The binder covers a patch of β-strands and neighboring loops on a bacterial DUF6916 domain-containing protein. This surface mixes aromatic and aliphatic side chains with several arginines, and it includes the last residue of the chain. The binder is an 82-residue helical miniprotein.

Target sequence: MALSESGDKVLETCTAETFQPLLDDLFTVAAGAGLGVPLRLVQVSRAQGSPAGGRAPFRLLFLGPLAPVLPQRTYPFSHPALEPFSIFIVPLGPSDGGMRYEAVFS

Starting binder sequence: EDKILEFLKFYIKVYRSKKGNKNQISEEAFEELVDFLVKEFGFSPLRASKVVREMLFFDALSGLKDPSKENYKILKFIIENQ

In silico complex, binder last:
């Protein structure tokens, strides 16, 4: 299989520009046992100023339901506009009537 | 004696020296950093998580590659403002 090792091209190549057009869209997070949890992309935050070198850092903020809470872990995400990808997210606690999560790309 | 300096050294050891080409910290490294702050600083898990995430972002912008006086001051500022 020529593509067996390239299972997360989105993670390897993504930038803030990958996600900016998807602001306010729902992503489906595979939480195991066939459970899909909807997370809405509510913020794409970029570094101000010039990066020290290499890739520019950015953050994604998601809003999901109050339950279930997704513990911090790497999860498969899907969105119709992207190939399947996995990202590490961290729950931030309840806010705005939902559960917030952050992914830091550094 | 200085827990902030010890944490900075631990951060460099656990994450910075192993970063390579990765776009995100590993689950294991993140958990190790959070656990250090919970255990040694008495932080709640949520506060510890926030400190680590701010450090990761700052490191990507400016570099926290060594335990210099300047990097110590930056870490101290991050910790005190979470």
């Amino acid at each position: 299989m020529a593509l067996s090792e390239s299972g997360d091209k989105v993670l390897e190549t993504c930038t803030a520009e990958t996600f900016q057009p998807l602001l306010d869209d729902l992503f489906t997070v595979a939480a195991g046992a066939g459970l899909g949890v909807p997370l809405r992309l509510v913020q794409v935050s970029r570094a101000q100023g010039s990066p020290a070198g290499g890739r520019a850092p950015f953050r994604l903020l998601f809003l999901g339901p109050l339950a279930p809470v997704l513990p911090q872990r790497t999860y498969p995400f899907s969105h119709p506009a992207l190939e399947p990808f996995s990202i590490f997210i961290v729950p931030l606690g309840p806010s705005d009537g939902g559960m917030r999560y952050e992914a830091v790309f550094s | 004696e200085d827990k902030i300096l010890e944490f900075l050294k631990f951060y460099i050891k656990v994450y910075r020296s192993k970063k390579g080409n990765k776009n995100q910290i590993s689950e294991e490294a993140f958990e190790e950093l959070v656990d250090f702050l919970v255990k040694e600083f008495g932080f709640s898990p949520l506060r510890a998580s926030k400190v680590v995430r701010e450090m990761l972002f700052f490191d990507a912008l400016s570099g926290l590659k060594d335990p210099s006086k300047e990097n110590y001051k930056i870490l101290k500022f991050i910790i005190e403002n979470q």

All structures and binding effects described here come from modeling, and none has been tested experimentally. Each trial mutates the current lead, initially the starting binder, and is judged against it.

The first trial changes Gln24 to Pro and Glu54 to Ala, and predicted affinity falls sharply. In the lead, Gln24 lies in a loop against target Leu11, Ile87, Phe88 and Phe105, hydrogen bonding to the backbone of Phe88 and Val104. Glu54, in helix 3, forms a salt bridge with target Arg59. Neither replacement offers that chemistry, and the variant cannot be placed reliably on the target. Either loss could be responsible.

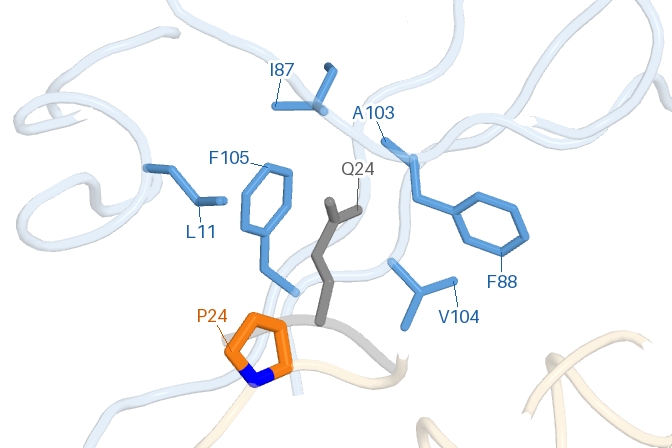
Gln24 to Pro, overlaid on the earlier pose near target Leu11, Phe88 and Val104, with the old side chain gray, the new one orange and target residues blue. The close-ups each come from a single predicted structure, whose polar contacts are dashed; the text goes by what most predictions agree on, which may be fewer bonds.

The variant with Ala60 to Met and Leu61 to Ile, both in helix 3, behaves as a weaker binder in the model. Met60 meets the same target residues as alanine, Pro57 and Ser106. Ile61, however, gives up leucine's contacts with target Ala47 and Pro57 and its backbone hydrogen bond to Ala52, and only grazes Gln48. The β-branched isoleucine may fit poorly, although the bulkier methionine could contribute.

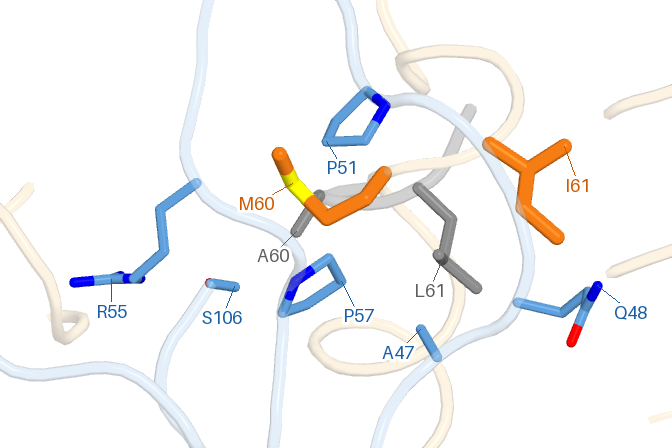
Ala60 to Met and Leu61 to Ile, with target Ala47, Gln48, Pro57 and Ser106.

With Phe30 to Gln, the binder is expected to fall far short of the current lead. The phenylalanine ring projects from helix 2 onto target Gln72, Phe88 and Val90, and without it no dependable complex emerges. A polar amide is probably a poor cover for this largely hydrophobic patch.

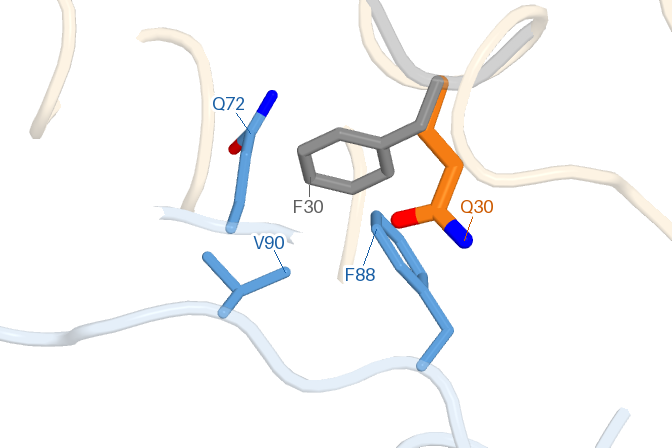
Phe30 to Gln, overlaid on the earlier pose beside target Gln72, Phe88 and Val90.

When Lys22 to Glu and Phe30 to Thr enter together, predicted affinity drops steeply. The binding mode again becomes uncertain. Lys22 is a loop residue that only brushes target Arg55 and Ser106, whereas threonine removes the ring at position 30. Given the previous trial, losing that ring is a sufficient explanation, though the charge reversal is not tested alone.

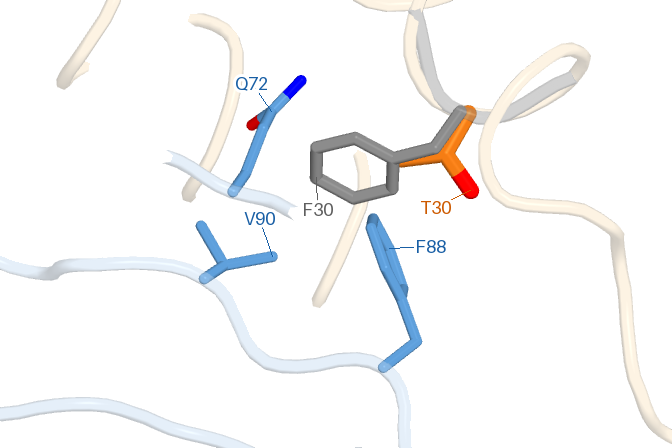
Phe30 to Thr, overlaid on the earlier pose beside target Gln72, Phe88 and Val90.

The Glu54 to Tyr variant is modeled as a severely compromised binder. It has no well-defined position on the target. Tyrosine removes the negative charge that pairs with target Arg59 and adds a bulky ring, and both changes may matter.

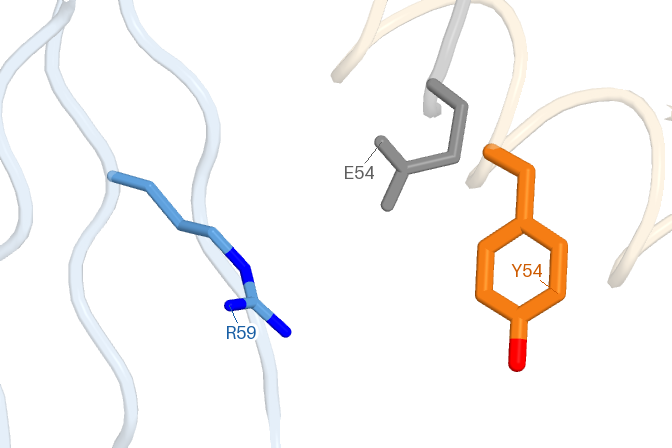
Glu54 to Tyr, with target Arg59.

Carrying Tyr15 to Phe and Glu54 to Gln, the binder is predicted to trail the current lead by a wide margin. Phenylalanine lacks the hydroxyl through which Tyr15, in helix 1, hydrogen bonds to target Ser106. Glutamine keeps the shape of glutamate but cannot form its salt bridge. The model finds no convincing complex, which suggests a need for charge at position 54, though the two mutations cannot be separated.

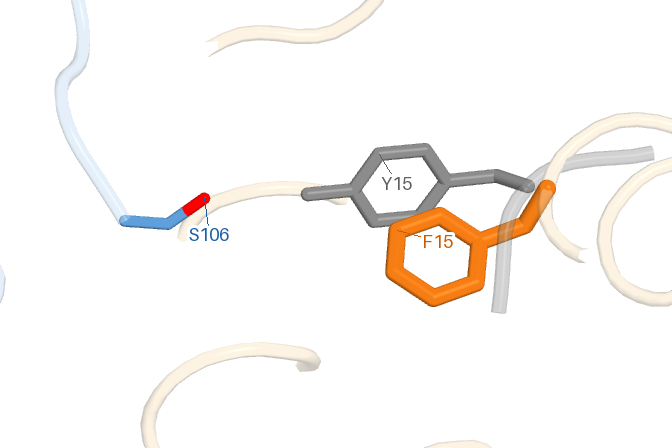
Tyr15 to Phe, with target Ser106.

When Phe57 to Met and Ser62 to Val go into helix 3, predicted affinity rises. The flexible methionine keeps the ring's contacts with target Ala47, Pro57, Phe58 and Arg59 and also reaches Val104. Binder Leu56 now meets Val104 too, while Tyr15 loses its hydrogen bond. Val62, like serine, merely skims target Ala52. Broader hydrophobic contact may help, but neither mutation is isolated. Both carry forward in the new lead.

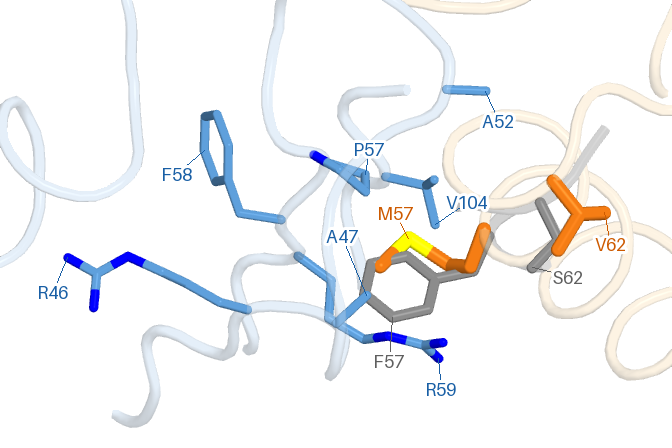
Phe57 to Met and Ser62 to Val, with target Ala47, Ala52, Pro57, Phe58, Arg59 and Val104.

The Asn23 to Pro variant behaves as a poorer binder in the prediction. Asn23, in the loop after helix 1, hydrogen bonds to the backbone of target Leu11 and rests against Arg55 and Phe105. Proline touches Leu11 and keeps the backbone bond to Ser106, but loses the other interactions. Binder Asn21 and Lys22 also lose their backbone bonds to Arg55, so the rigid ring may disturb the loop. Recovering the Tyr15 hydrogen bond does not compensate.

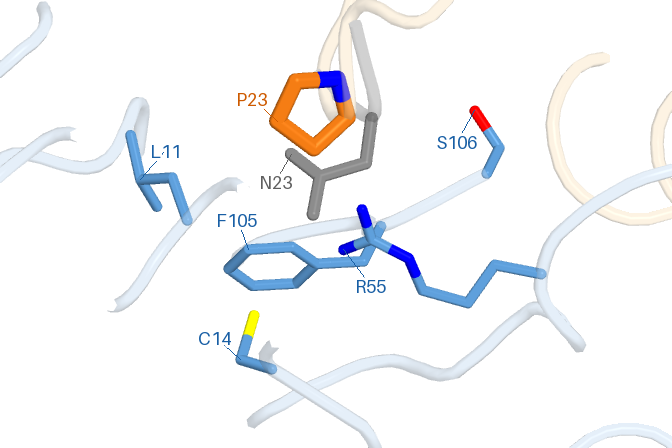
Asn23 to Pro, with target Leu11, Arg55, Phe105 and Ser106.

With Asn23 to Pro and Met57 to Phe together, the binder is expected to underperform the current lead. The loop sheds the same hydrogen bonds as before, and binder positions 56 and 57 both withdraw from target Val104. Since proline alone is unfavorable, this trial says little about phenylalanine.

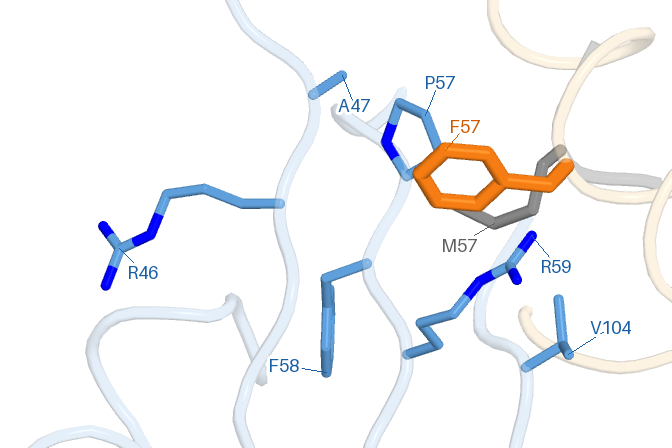
Met57 to Phe, with target Ala47, Pro57, Phe58, Arg59 and Val104.

When Asn23 to Asp and Glu27 to Arg are introduced, predicted affinity holds about level. Asp23 gains a salt bridge to target Arg55 but gives up Leu11 and Phe105. In helix 2, Arg27 still lies against target Arg73 and Phe88, without glutamate's hydrogen bond to the Thr74 backbone. Elsewhere, binder Glu31 gains a hydrogen bond while Lys19 and Asn21 lose theirs. Gains and losses may cancel, and the lead stays unchanged.

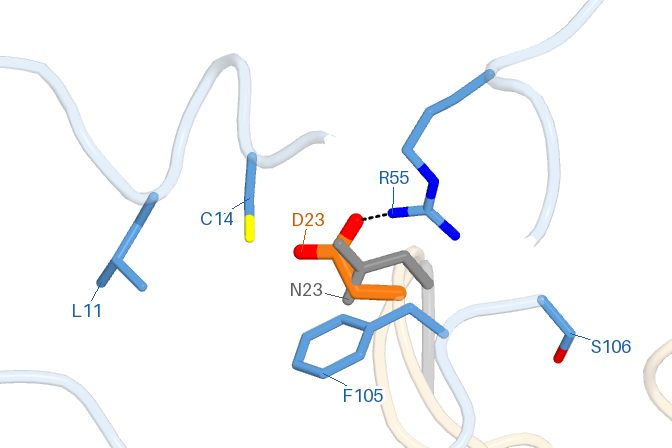
Asn23 to Asp, with target Leu11, Arg55, Phe105 and Ser106.

The variant combining Lys19 to Arg and Ala60 to Pro is modeled as roughly equivalent to the current lead. Arg19, in helix 1, keeps the hydrogen bond to the target Ser106 backbone and avoids lysine's close approach to the like-charged Arg55. Pro60 preserves alanine's contacts with target Ala52, Pro57 and Ser106. Binder Leu56 trades its Val104 contact for a backbone bond to Ser106, and Leu61 loses its bond to Ala52. Neither mutation is retained.

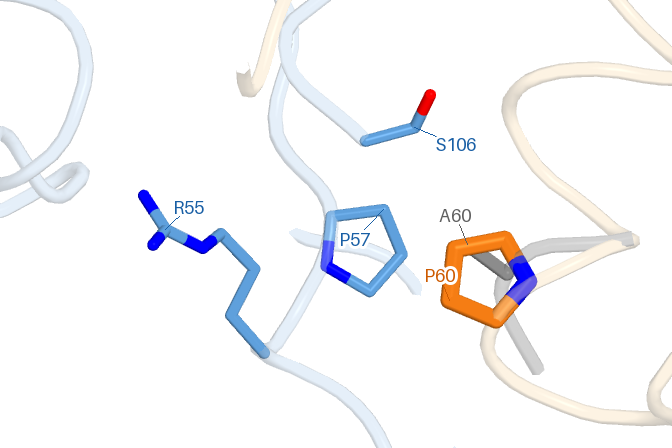
Ala60 to Pro, with target Arg55, Pro57 and Ser106.

With Met57 to Phe and Ala60 to Gly, the binder is predicted to outbind the current lead. Phe57 covers target Ala47, Pro57, Phe58 and Arg59 but not Val104, so that extra reach is evidently dispensable. Gly60 only lightly touches target Pro51, Gly53, Arg55, Pro57 and Ser106, and binder Leu56 exchanges its Val104 contact for a backbone bond to Ser106. Removing the methyl group may let the helix settle better, but the contacts do not clearly explain the gain. This pair is adopted, and Val62 remains.

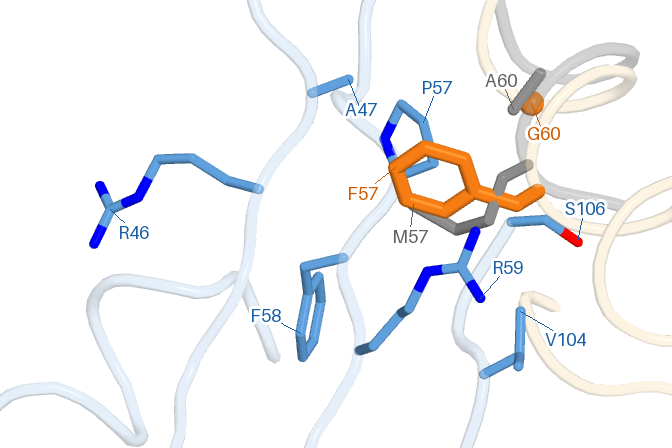
Met57 to Phe and Ala60 to Gly, with target Ala47, Pro57, Arg59, Val104 and Ser106.

When Glu54 to Ser is made, predicted affinity falls. The complex is still well defined, but the short, neutral serine scarcely reaches target Arg59. Every variant lacking this glutamate fares worse, whether the replacement is small or large, which points to the salt bridge as the common cause.

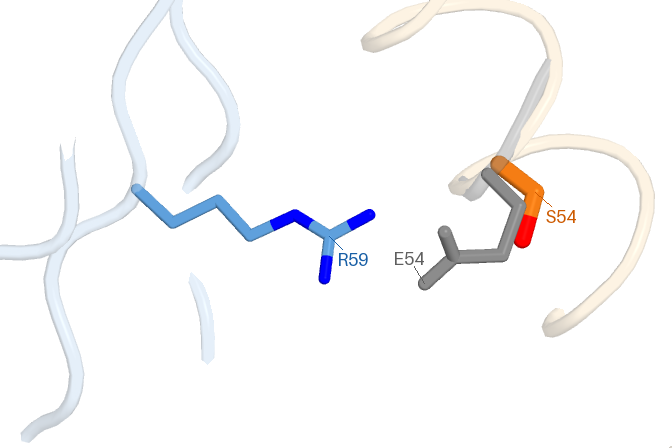
Glu54 to Ser, with target Arg59.

The variant with Phe10 to Leu and Glu31 to Asp behaves as a weaker binder in the model. Position 10, in helix 1, makes no lasting target contact with either side chain. In helix 2, Asp31 hydrogen bonds to target Gln72, which glutamate only grazes, while binder Lys22 loses its backbone bond to Arg55. These contacts do not readily explain the decline, and an effect on the binder's own fold is possible.

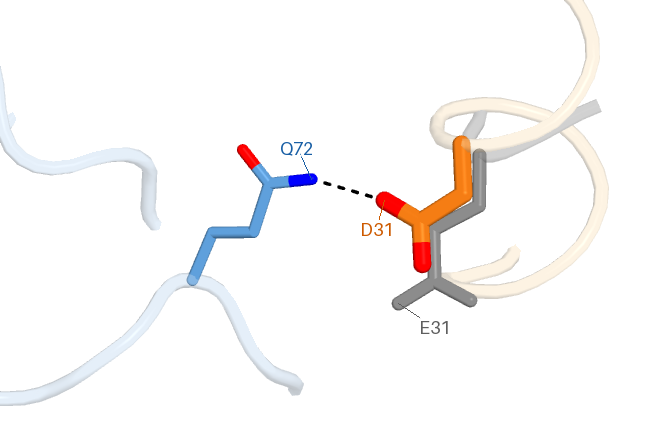
Glu31 to Asp, with target Gln72.

As long as Asn23 to Gln is included, the binder is expected to surpass the current lead. Longer by one methylene, glutamine hydrogen bonds to the backbone of target Cys14 as well as Leu11. It keeps the Arg55 and Ser106 interactions and restores a Phe105 contact missing from the lead. This added reach probably accounts for the gain, despite binder Lys22 losing its bond to Arg55. Gln23 carries forward.

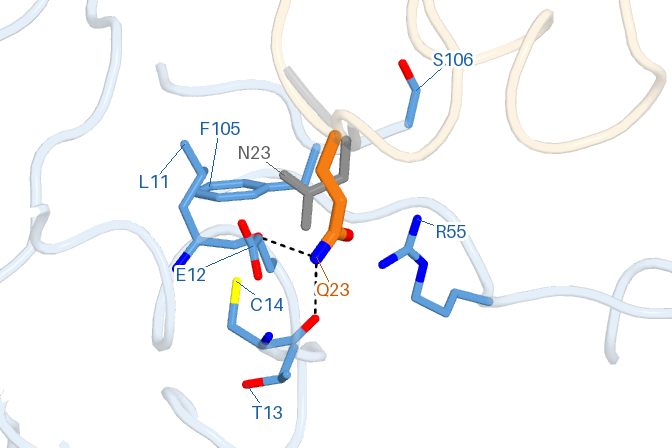
Asn23 to Gln, with target Leu11, Cys14, Arg55, Phe105 and Ser106.

When Gln23 to Pro and Leu64 to Ser are combined, predicted affinity declines. Proline cannot donate the hydrogen bonds to target Leu11 and Cys14, and it loses contact with Arg55 and Phe105. Loop position 64 has no persistent target contact before or after. Binder Tyr15 and Glu27 gain hydrogen bonds while Asn21 and Leu56 lose theirs. Proline is the likelier cause, given its effect alone.

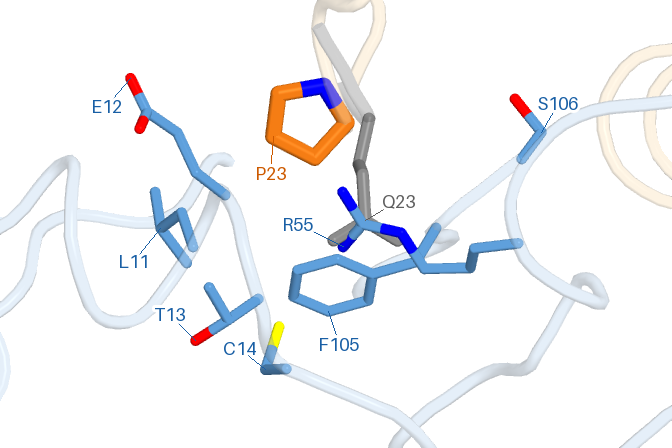
Gln23 to Pro, with target Leu11, Cys14, Arg55 and Phe105.

The variant pairing Gln23 to Pro with Glu31 to Asn is modeled as an inferior binder. Asn31 gains a hydrogen bond to target Gln72, but proline again forfeits glutamine's side-chain bonds, and binder Asn21 releases Arg55. The new bond apparently cannot offset the losses in the loop.

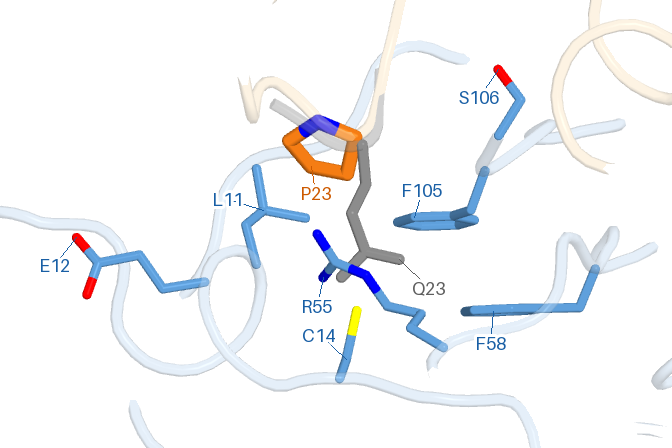
Gln23 to Pro, with target Leu11, Cys14, Arg55 and Phe105.

With Asn21 to Leu and Gln24 to Glu, the binder is predicted to lag far behind the current lead. No trustworthy complex results. Asn21 binds target Arg55 through its backbone, which leucine could in principle also do. Glu24 loses the amide donor suited to the target backbone at Phe88 and Val104 and places a charge among hydrophobic residues. It is the more plausible cause, although it is not isolated.

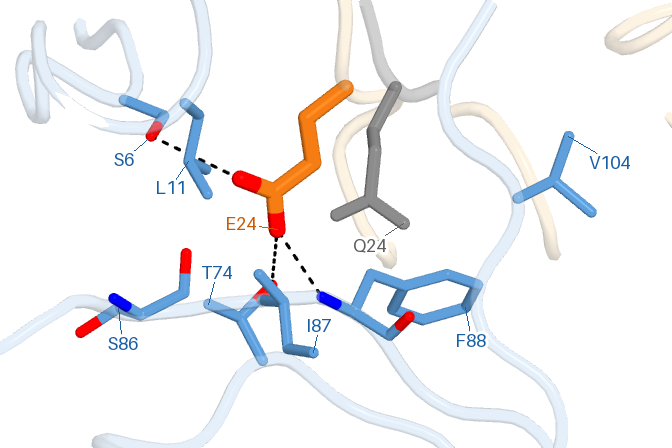
Gln24 to Glu, with target Leu11, Ile87, Phe88 and Val104.

The best design overall carries Asn23 to Gln, Ala60 to Gly and Ser62 to Val, with Phe57 restored. It is predicted to bind far better than the starting binder, and its modeled interface is well defined.

Final binder sequence: EDKILEFLKFYIKVYRSKKGNKQQISEEAFEELVDFLVKEFGFSPLRASKVVREMLFFDGLVGLKDPSKENYKILKFIIENQ

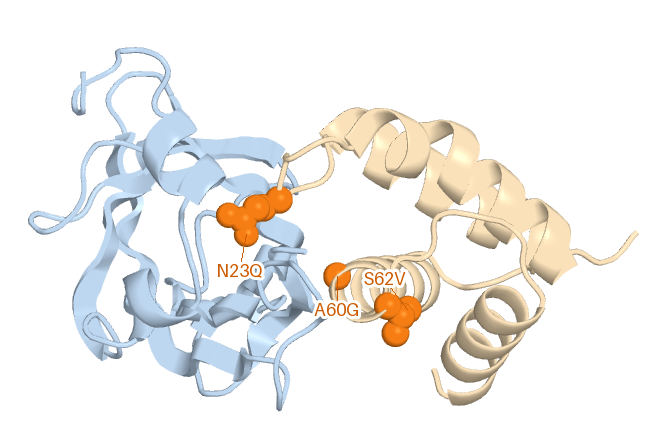
The final complex, with the target pale blue, the binder pale orange and side chains that differ from the start as orange spheres.

For this target, the predictions favor neutral amides in the binder loop: Gln23 reaching the target backbone at Leu11 and Cys14, and Gln24 at Phe88 and Val104. They favor an aromatic ring at position 30 over target Phe88 and Val90, and glutamate at 54 opposite target Arg59. Target Ala47 and Pro57 suit a large hydrophobic residue at binder position 57, phenylalanine or methionine, along with Leu61. Gly60 and Val62 belong to the favored combination, though neither is tested alone. Binder Arg53, paired with target Glu102, and Ile25, against target Phe88, also support the interface but are never varied.

The predictions argue against proline at binder position 23, polar replacements at 30 and neutral ones at 54. With less certainty, because the mutations come in pairs, they also disfavor proline or glutamate at 24 and the combination of Met60 with Ile61.